Q: The target is an IS630 family transposase from the Terrabacteria group.

Target sequence: MEFFNLKTKQKVQIPDSELKKRRSVRTTSGGKRQERYAAIAVVHEGGKPLQLFKFINKETFDSLDVPETN

Starting minibinder: SIDELIRLIDDYVDELGELAERLDEVSFAGEVQESEPARALFRRRGGEIRRRFPGISAETLVLAAHVLITSESRDAVRRFLEQQ

In silico complex, binder last:
Amino acid sequence: MEFFNLKTKQKVQIPDSELKKRRSVRTTSGGKRQERYAAIAVVHEGGKPLQLFKFINKETFDSLDVPETN
Amino acid sequence: SIDELIRLIDDYVDELGELAERLDEVSFAGEVQESEPARALFRRRGGEIRRRFPGISAETLVLAAHVLITSESRDAVRRFLEQQ
């Protein structure tokens, strides 16, 4: 899966075996219930971990065979 | 005020979440490497925020949005912004 590294301003390819996925629910400022789905990767920049996020839709979330995290 | 800035960032993130329900993927990069709808959203919301808070960079806005999404905490966003 392709991510964008905000610090290097470069695209990075992360194999699915290194991904995690996340689901959360919130109430928006307009009072609407919103479900959020994300793919998550961790890369290391200068020895520091950097978390990369990409919002995904529910269909992609359900099809990803990766661990779910909080 | 910093509270108003955080509220505007929260509104931007809410609209990103709505956009992501309709698209397969939405990355967090502002104008860079987003789908055209996501770039347009950042130009509109990010531009509005930067006109009202001209000291904030586009990169700081994107990072603050990232903090809000990852932490789900306005306090975490406040701490991040205070360190900038």

A: All structures and outcomes discussed here are computed predictions, plausible but untested by experiment.

Q: The first step changes binder Leu16 to Phe and Glu72 to Gly. Leu16, in the first helix, rests on target Phe55, while Glu72, in a loop, forms a salt bridge with target Arg22 and a hydrogen bond with Ser24. Which direction does predicted binding move?

A: Downward, so the starting design remains the running best. The variant has no reliable placement on the target. Glycine cannot keep the glutamate's side-chain bonds, and phenylalanine may crowd its site, but their effects cannot be separated.

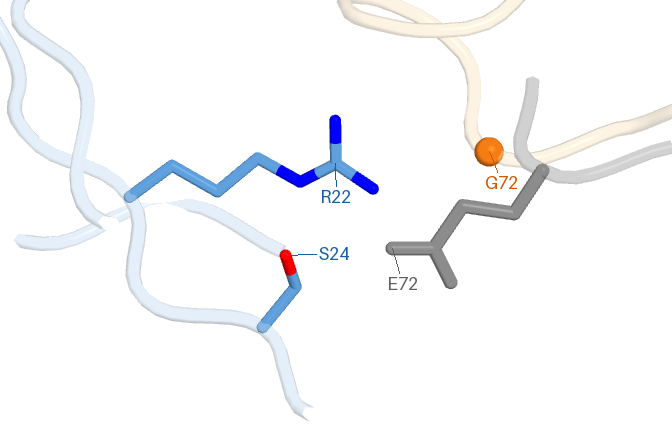
Binder Glu72 to Gly, with the old side chain gray, the new residue orange, and target Arg22 and Ser24 blue. Throughout, dashed lines are the polar contacts of just the one model drawn; the text counts only contacts that most of the models share.

Q: Binder Ala20, in the first helix, also lies against target Phe55. What does Ala20 to Met do to affinity?

A: It is predicted to lower it. The bound arrangement becomes uncertain, perhaps because methionine is too long for a space that suits a methyl group.

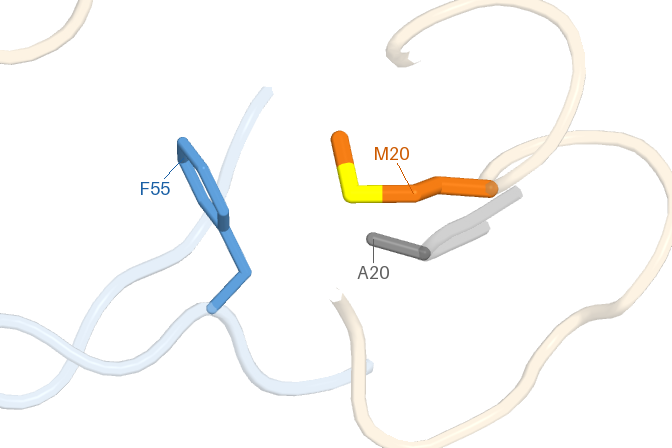
Binder Ala20 to Met beside target Phe55.

Q: Binder Glu18, in the first helix, grazes target Lys32 and Gln34, and binder His66, in the third, grazes target Gln51 and Phe53. Does Glu18 to Gln with His66 to Ser improve binding?

A: No, modelled binding gets worse, and no dependable complex emerges. Such faint contacts do not explain the loss, and either change could be responsible.

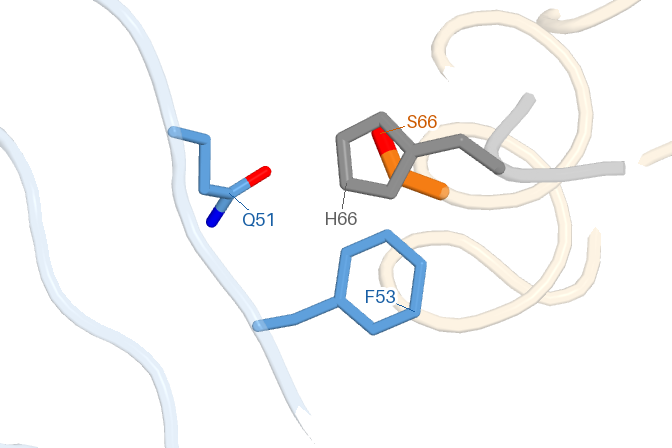
Binder His66 to Ser near target Gln51 and Phe53.

Q: Is binder His66 to Leu alone, at that light contact with target Gln51 and Phe53, deleterious?

A: No, it is predicted to be neutral, and it is not kept. Leucine settles against target Phe53, a reasonable hydrophobic pairing that apparently offers no net advantage over histidine.

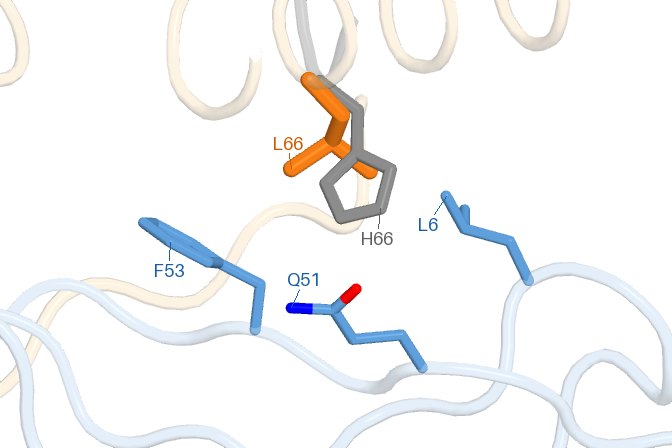
Binder His66 to Leu with target Leu6, Gln51 and Phe53.

Q: Which way does binding move with binder Glu72 to Val, replacing the side chain that bonds to target Arg22 and Ser24?

A: Downward, in the prediction, with no trustworthy bound structure. Valine can supply neither the salt bridge nor the hydrogen bond, which suggests that losing them also contributed when glycine stood here.

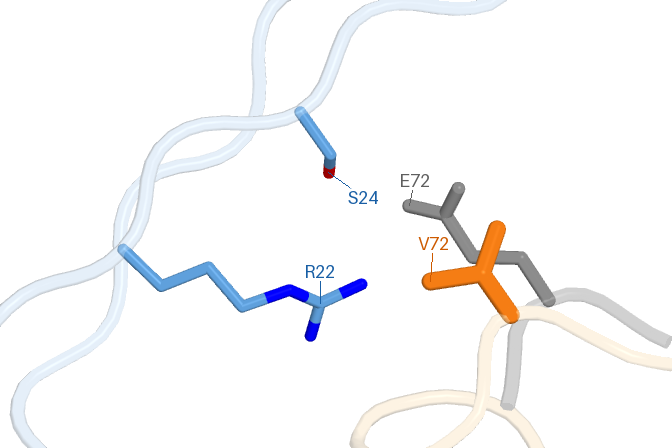
Binder Glu72 to Val near target Arg22 and Ser24.

Q: Back at the binder histidine that skims target Gln51 and Phe53, what does His66 to Arg do to affinity?

A: Nothing meaningful; computed affinity holds steady, and histidine stays. Arginine makes a hydrogen bond to the backbone of target Gln51. Since leucine fares similarly, this position seems to accept quite different chemistries.

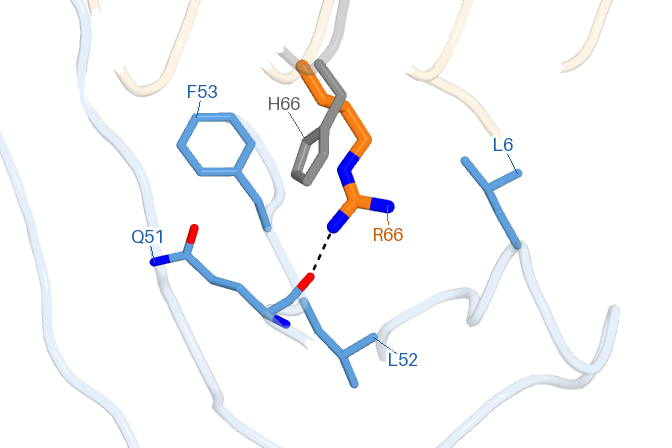
Binder His66 to Arg among target Leu6, Gln51, Leu52 and Phe53.

Q: Does binder Glu18 to His, on the fringe of target Lys32 and Gln34, improve binding?

A: No, it makes predicted binding worse and leaves the docking unresolved. The sparse contacts give no clear cause. Both histidine and the earlier glutamine remove a negative charge, so attraction to target Lys32 may matter.

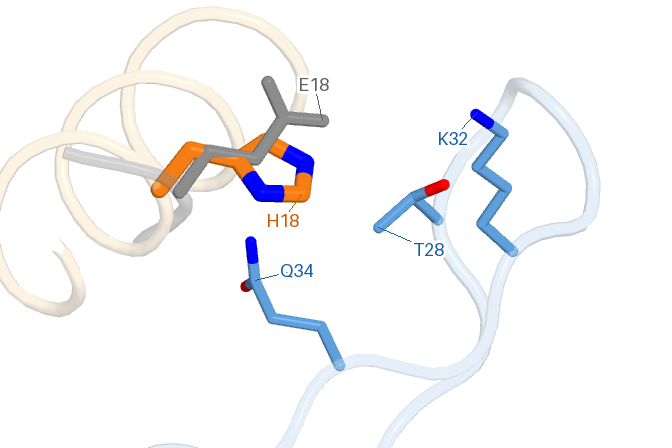
Binder Glu18 to His near target Thr28, Lys32 and Gln34.

Q: Binder Val26, in a loop, shares a backbone-to-backbone hydrogen bond with target Phe55. Is Val26 to Gln deleterious?

A: Yes, it is predicted to be, and the binder finds no convincing position. Glutamine has the same backbone atoms, so the effect may be indirect: branched valine favors an extended shape that could align the loop with the target strand.

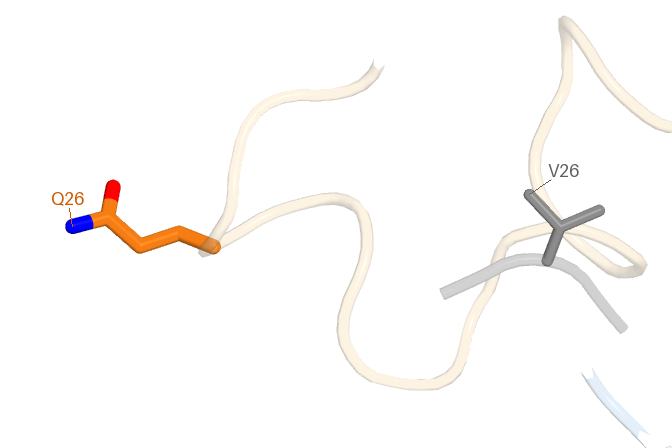
Binder Val26 to Gln, with the old binder laid onto the new pose and no target residue close enough to draw.

Q: Binder Gly17, in the first helix, only brushes target Gln34 and Phe55. Which direction does binding move with Gly17 to Ala?

A: Upward, by a large predicted margin, making this the running best. Alanine fits against target Arg36 and Phe55. Binder Val13, Glu21 and His66 also gain contacts with target Phe55, Asn57 and Leu6, respectively. Having a side chain here probably fills a gap and steadies the helix, which glycine tends to loosen.

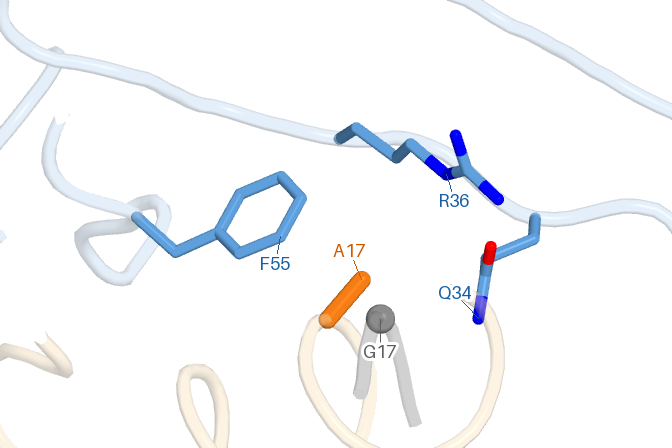
Binder Gly17 to Ala with target Gln34, Arg36 and Phe55.

Q: Binder Asp24, in a loop, hydrogen-bonds to target Asn57 through both backbone and side chain. Binder Thr70, in the third helix, now leans on target Gln51 and Phe53. What do Asp24 to Gly and Thr70 to Gln do to affinity?

A: Expected affinity holds steady, so the pair is set aside. Glycine keeps only the backbone bond. Glutamine hydrogen-bonds to target Gln51, touches Phe53 and bonds to Arg22 through its own backbone, while binder Ala20 reaches target Ile56. Gains and losses may cancel, or all may be minor.

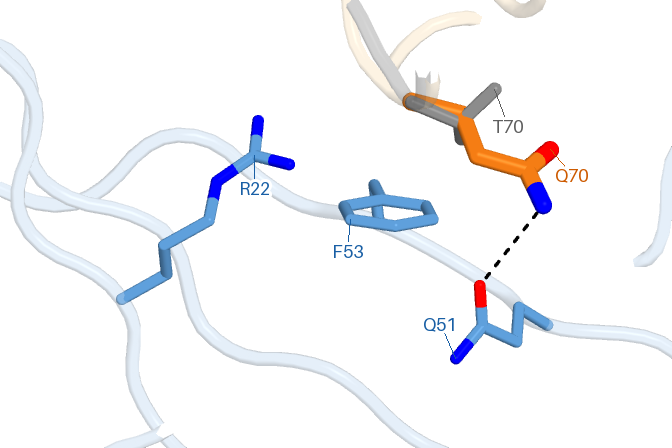
Binder Thr70 to Gln with target Arg22, Gln51 and Phe53.

Q: Does binder Asp24 to Gly, at that same contact with target Asn57, improve binding when paired with Val32 to Glu, at a binder loop position resting on target Phe4?

A: Yes, predicted binding improves, and both changes join Ala17 in the running best. The backbone bond to target Asn57 and the contact with Phe4 persist. Binder Glu25 gains contact with target Ile56, and binder Glu34 forms a salt bridge with target Lys11, although hydrogen bonds from binder His66 and Glu72 to target Gln51 and Ser24 disappear. The loop may be settling more favorably, but neither change appears alone, so the credit belongs to the pair.

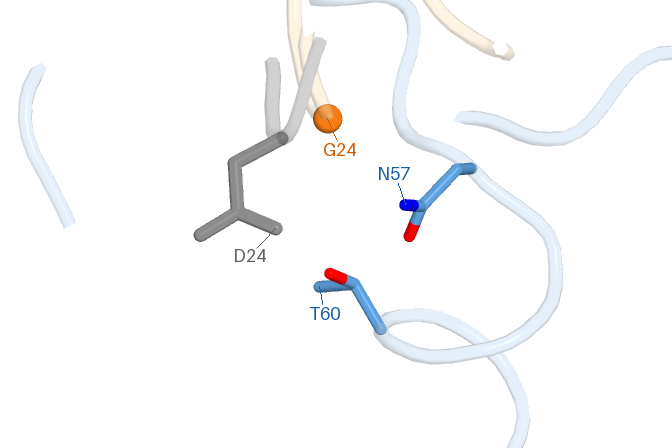
Binder Asp24 to Gly near target Asn57 and Thr60.

Q: Binder Ile69, in the third helix, presses against target Arg36, Phe53 and Phe55, and its backbone bonds to target Arg22. Is Ile69 to Ala deleterious?

A: No; it is predicted to be advantageous and enters the running best. Alanine keeps all those partners except Arg36. Binder Ala20 and Glu21 gain contacts with target Ile56 and Tyr37, the backbone of binder Thr70 bonds to target Arg22, and binder Arg74 no longer sits near the like charge of target Arg26. The smaller side chain plausibly lets the helices seat better.

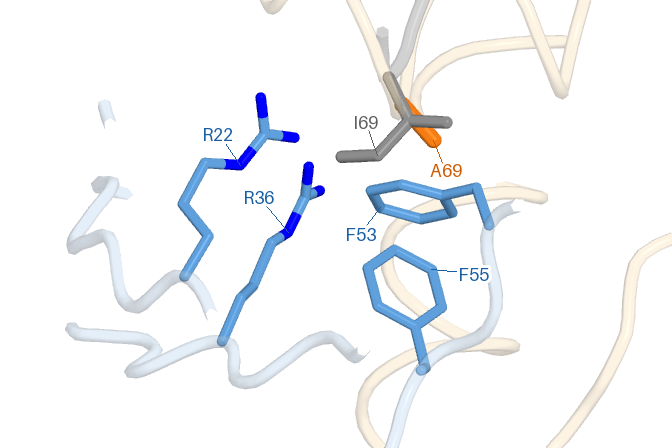
Binder Ile69 to Ala among target Arg22, Arg36, Phe53 and Phe55.

Q: Binder Glu59, in the third helix, hardly reaches target Lys9. Which way does binding move with Glu59 to Tyr?

A: Nowhere; the prediction stays flat, and glutamate remains. Tyrosine lies along target Lys9 and hydrogen-bonds to the backbone of Leu6. Meanwhile binder Glu21 loses its contact with target Tyr37 and its bond to the backbone of target Lys58, possibly offsetting the gain.

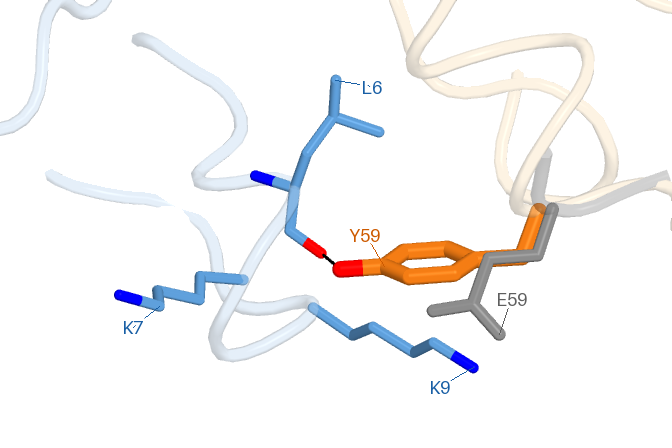
Binder Glu59 to Tyr beside target Leu6, Lys7 and Lys9.

Q: In the binder's first helix, Asp10 forms a salt bridge with target Arg26, and Val13 touches target Phe55. What do Asp10 to Glu and Val13 to Lys do to affinity?

A: They lower predicted affinity sharply, leaving no credible complex. Lysine puts a charge against an aromatic patch, which seems the likelier problem, but the longer acid could also disturb the salt bridge.

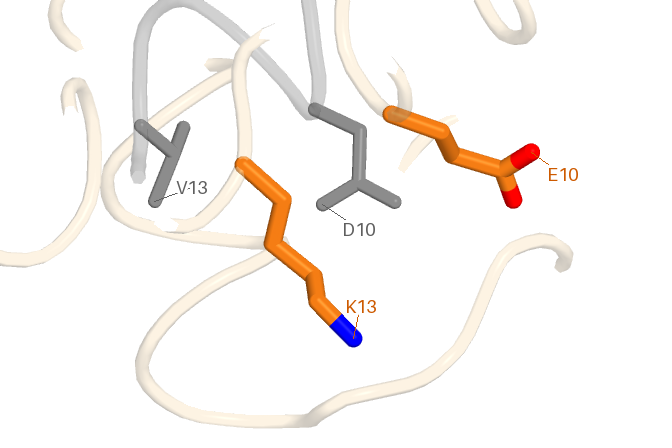
Binder Val13 to Lys and Asp10 to Glu, with the old binder laid onto the new pose and no target residue near enough to draw.

Q: Binder Asp11, in the first helix, hydrogen-bonds to target Ser29, and binder Glu59 still skims target Lys9. Does Asp11 to Asn with Glu59 to Met improve binding?

A: No, it is roughly neutral in the model, and neither is carried forward. Asparagine retains the bond to target Ser29, suggesting that it needs no charge. Methionine rests on target Lys9, like tyrosine before it, without evident benefit.

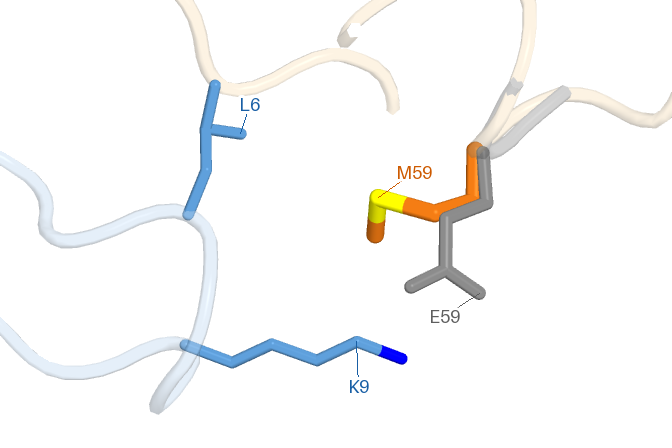
Binder Glu59 to Met beside target Leu6 and Lys9.

Q: Binder Val13 sits on target Phe55, while binder Glu72 now touches target Arg22 and again hydrogen-bonds to Ser24. Is Val13 to Trp with Glu72 to Tyr deleterious?

A: Yes, severely so in the prediction, and the binder cannot be placed with confidence. Tryptophan may overfill valine's space, and tyrosine removes an acid whose replacement has already proved costly. How the damage divides between them is unknown.

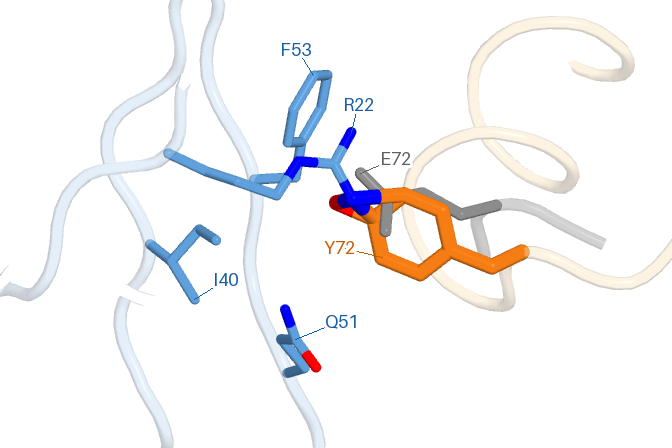
Binder Glu72 to Tyr, with the old binder laid onto the new pose and target Arg22, Ile40, Gln51 and Phe53 drawn.

Q: Binder Ala17 nestles against target Arg36 and Phe55. Which direction does binding move with Ala17 to Tyr?

A: Computed binding stays level, so alanine is retained. Tyrosine keeps both partners, adds target Gln34 and Tyr37, and hydrogen-bonds to the backbones of Tyr37 and Ile56. However, binder Ala20 loses target Ile56, and binder Glu21 loses its packing against target Tyr37 and Asn57. There seems to be room for a ring, but at its neighbors' expense.

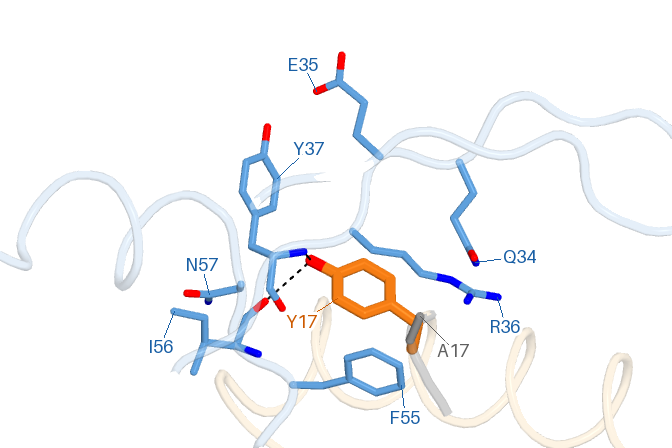
Binder Ala17 to Tyr among target Gln34, Arg36, Tyr37, Phe55 and Ile56.

Q: Which design is best overall?

A: The one carrying Gly17 to Ala, Asp24 to Gly, Val32 to Glu and Ile69 to Ala. It is predicted to bind far better than the start, and its interface is modelled with confidence.

Its sequence: SIDELIRLIDDYVDELAELAERLGEVSFAGEEQESEPARALFRRRGGEIRRRFPGISAETLVLAAHVLATSESRDAVRRFLEQQ

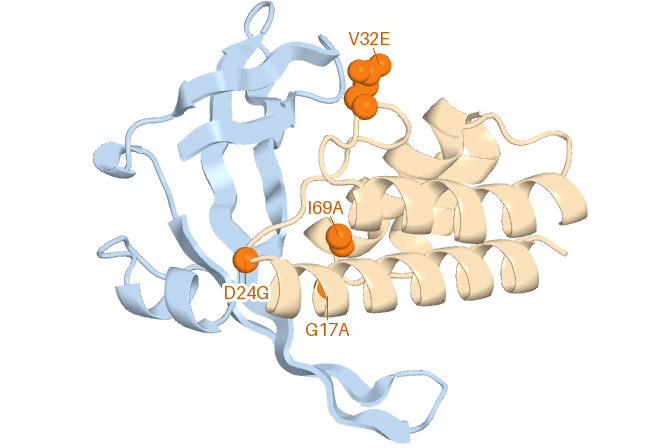
The whole final complex, with the target pale blue, the binder pale orange and side chains that differ from the start as orange spheres.

Q: What does this target want from a binder?

A: The predictions favor a compact hydrophobic surface over target Phe53 and Phe55, supplied by binder Val13, Leu16, Ala17, Ala20, Phe28 and Ala69, with Thr70 alongside. Position 17 benefits from having a side chain, though alanine is enough, and position 69 does better with alanine than isoleucine.

Around that patch, they favor acids facing the target's arginines: binder Asp10 and Asp14 toward target Arg26, Asp14 also toward Arg36, and binder Glu72 near target Arg22 and Ser24. The binder's loop pairs its backbone with target Asn57 and Phe55 through Gly24 and Val26, while its Glu25 and Glu34 meet target Lys54 and Lys11. Gly24 and Glu32 are favored as a pair. Binder Ala29 and Glu32 cover target Phe4, and binder Val62, Leu63 and His66 cover target Leu6.

Binder positions 11, 59 and 66 tolerate some variety without predicted gain. The predictions argue against methionine at 20, glutamine at 26 and removing the acids at 18 or 72. Charge or great bulk at 13 also looks best avoided, although that evidence comes only from paired changes.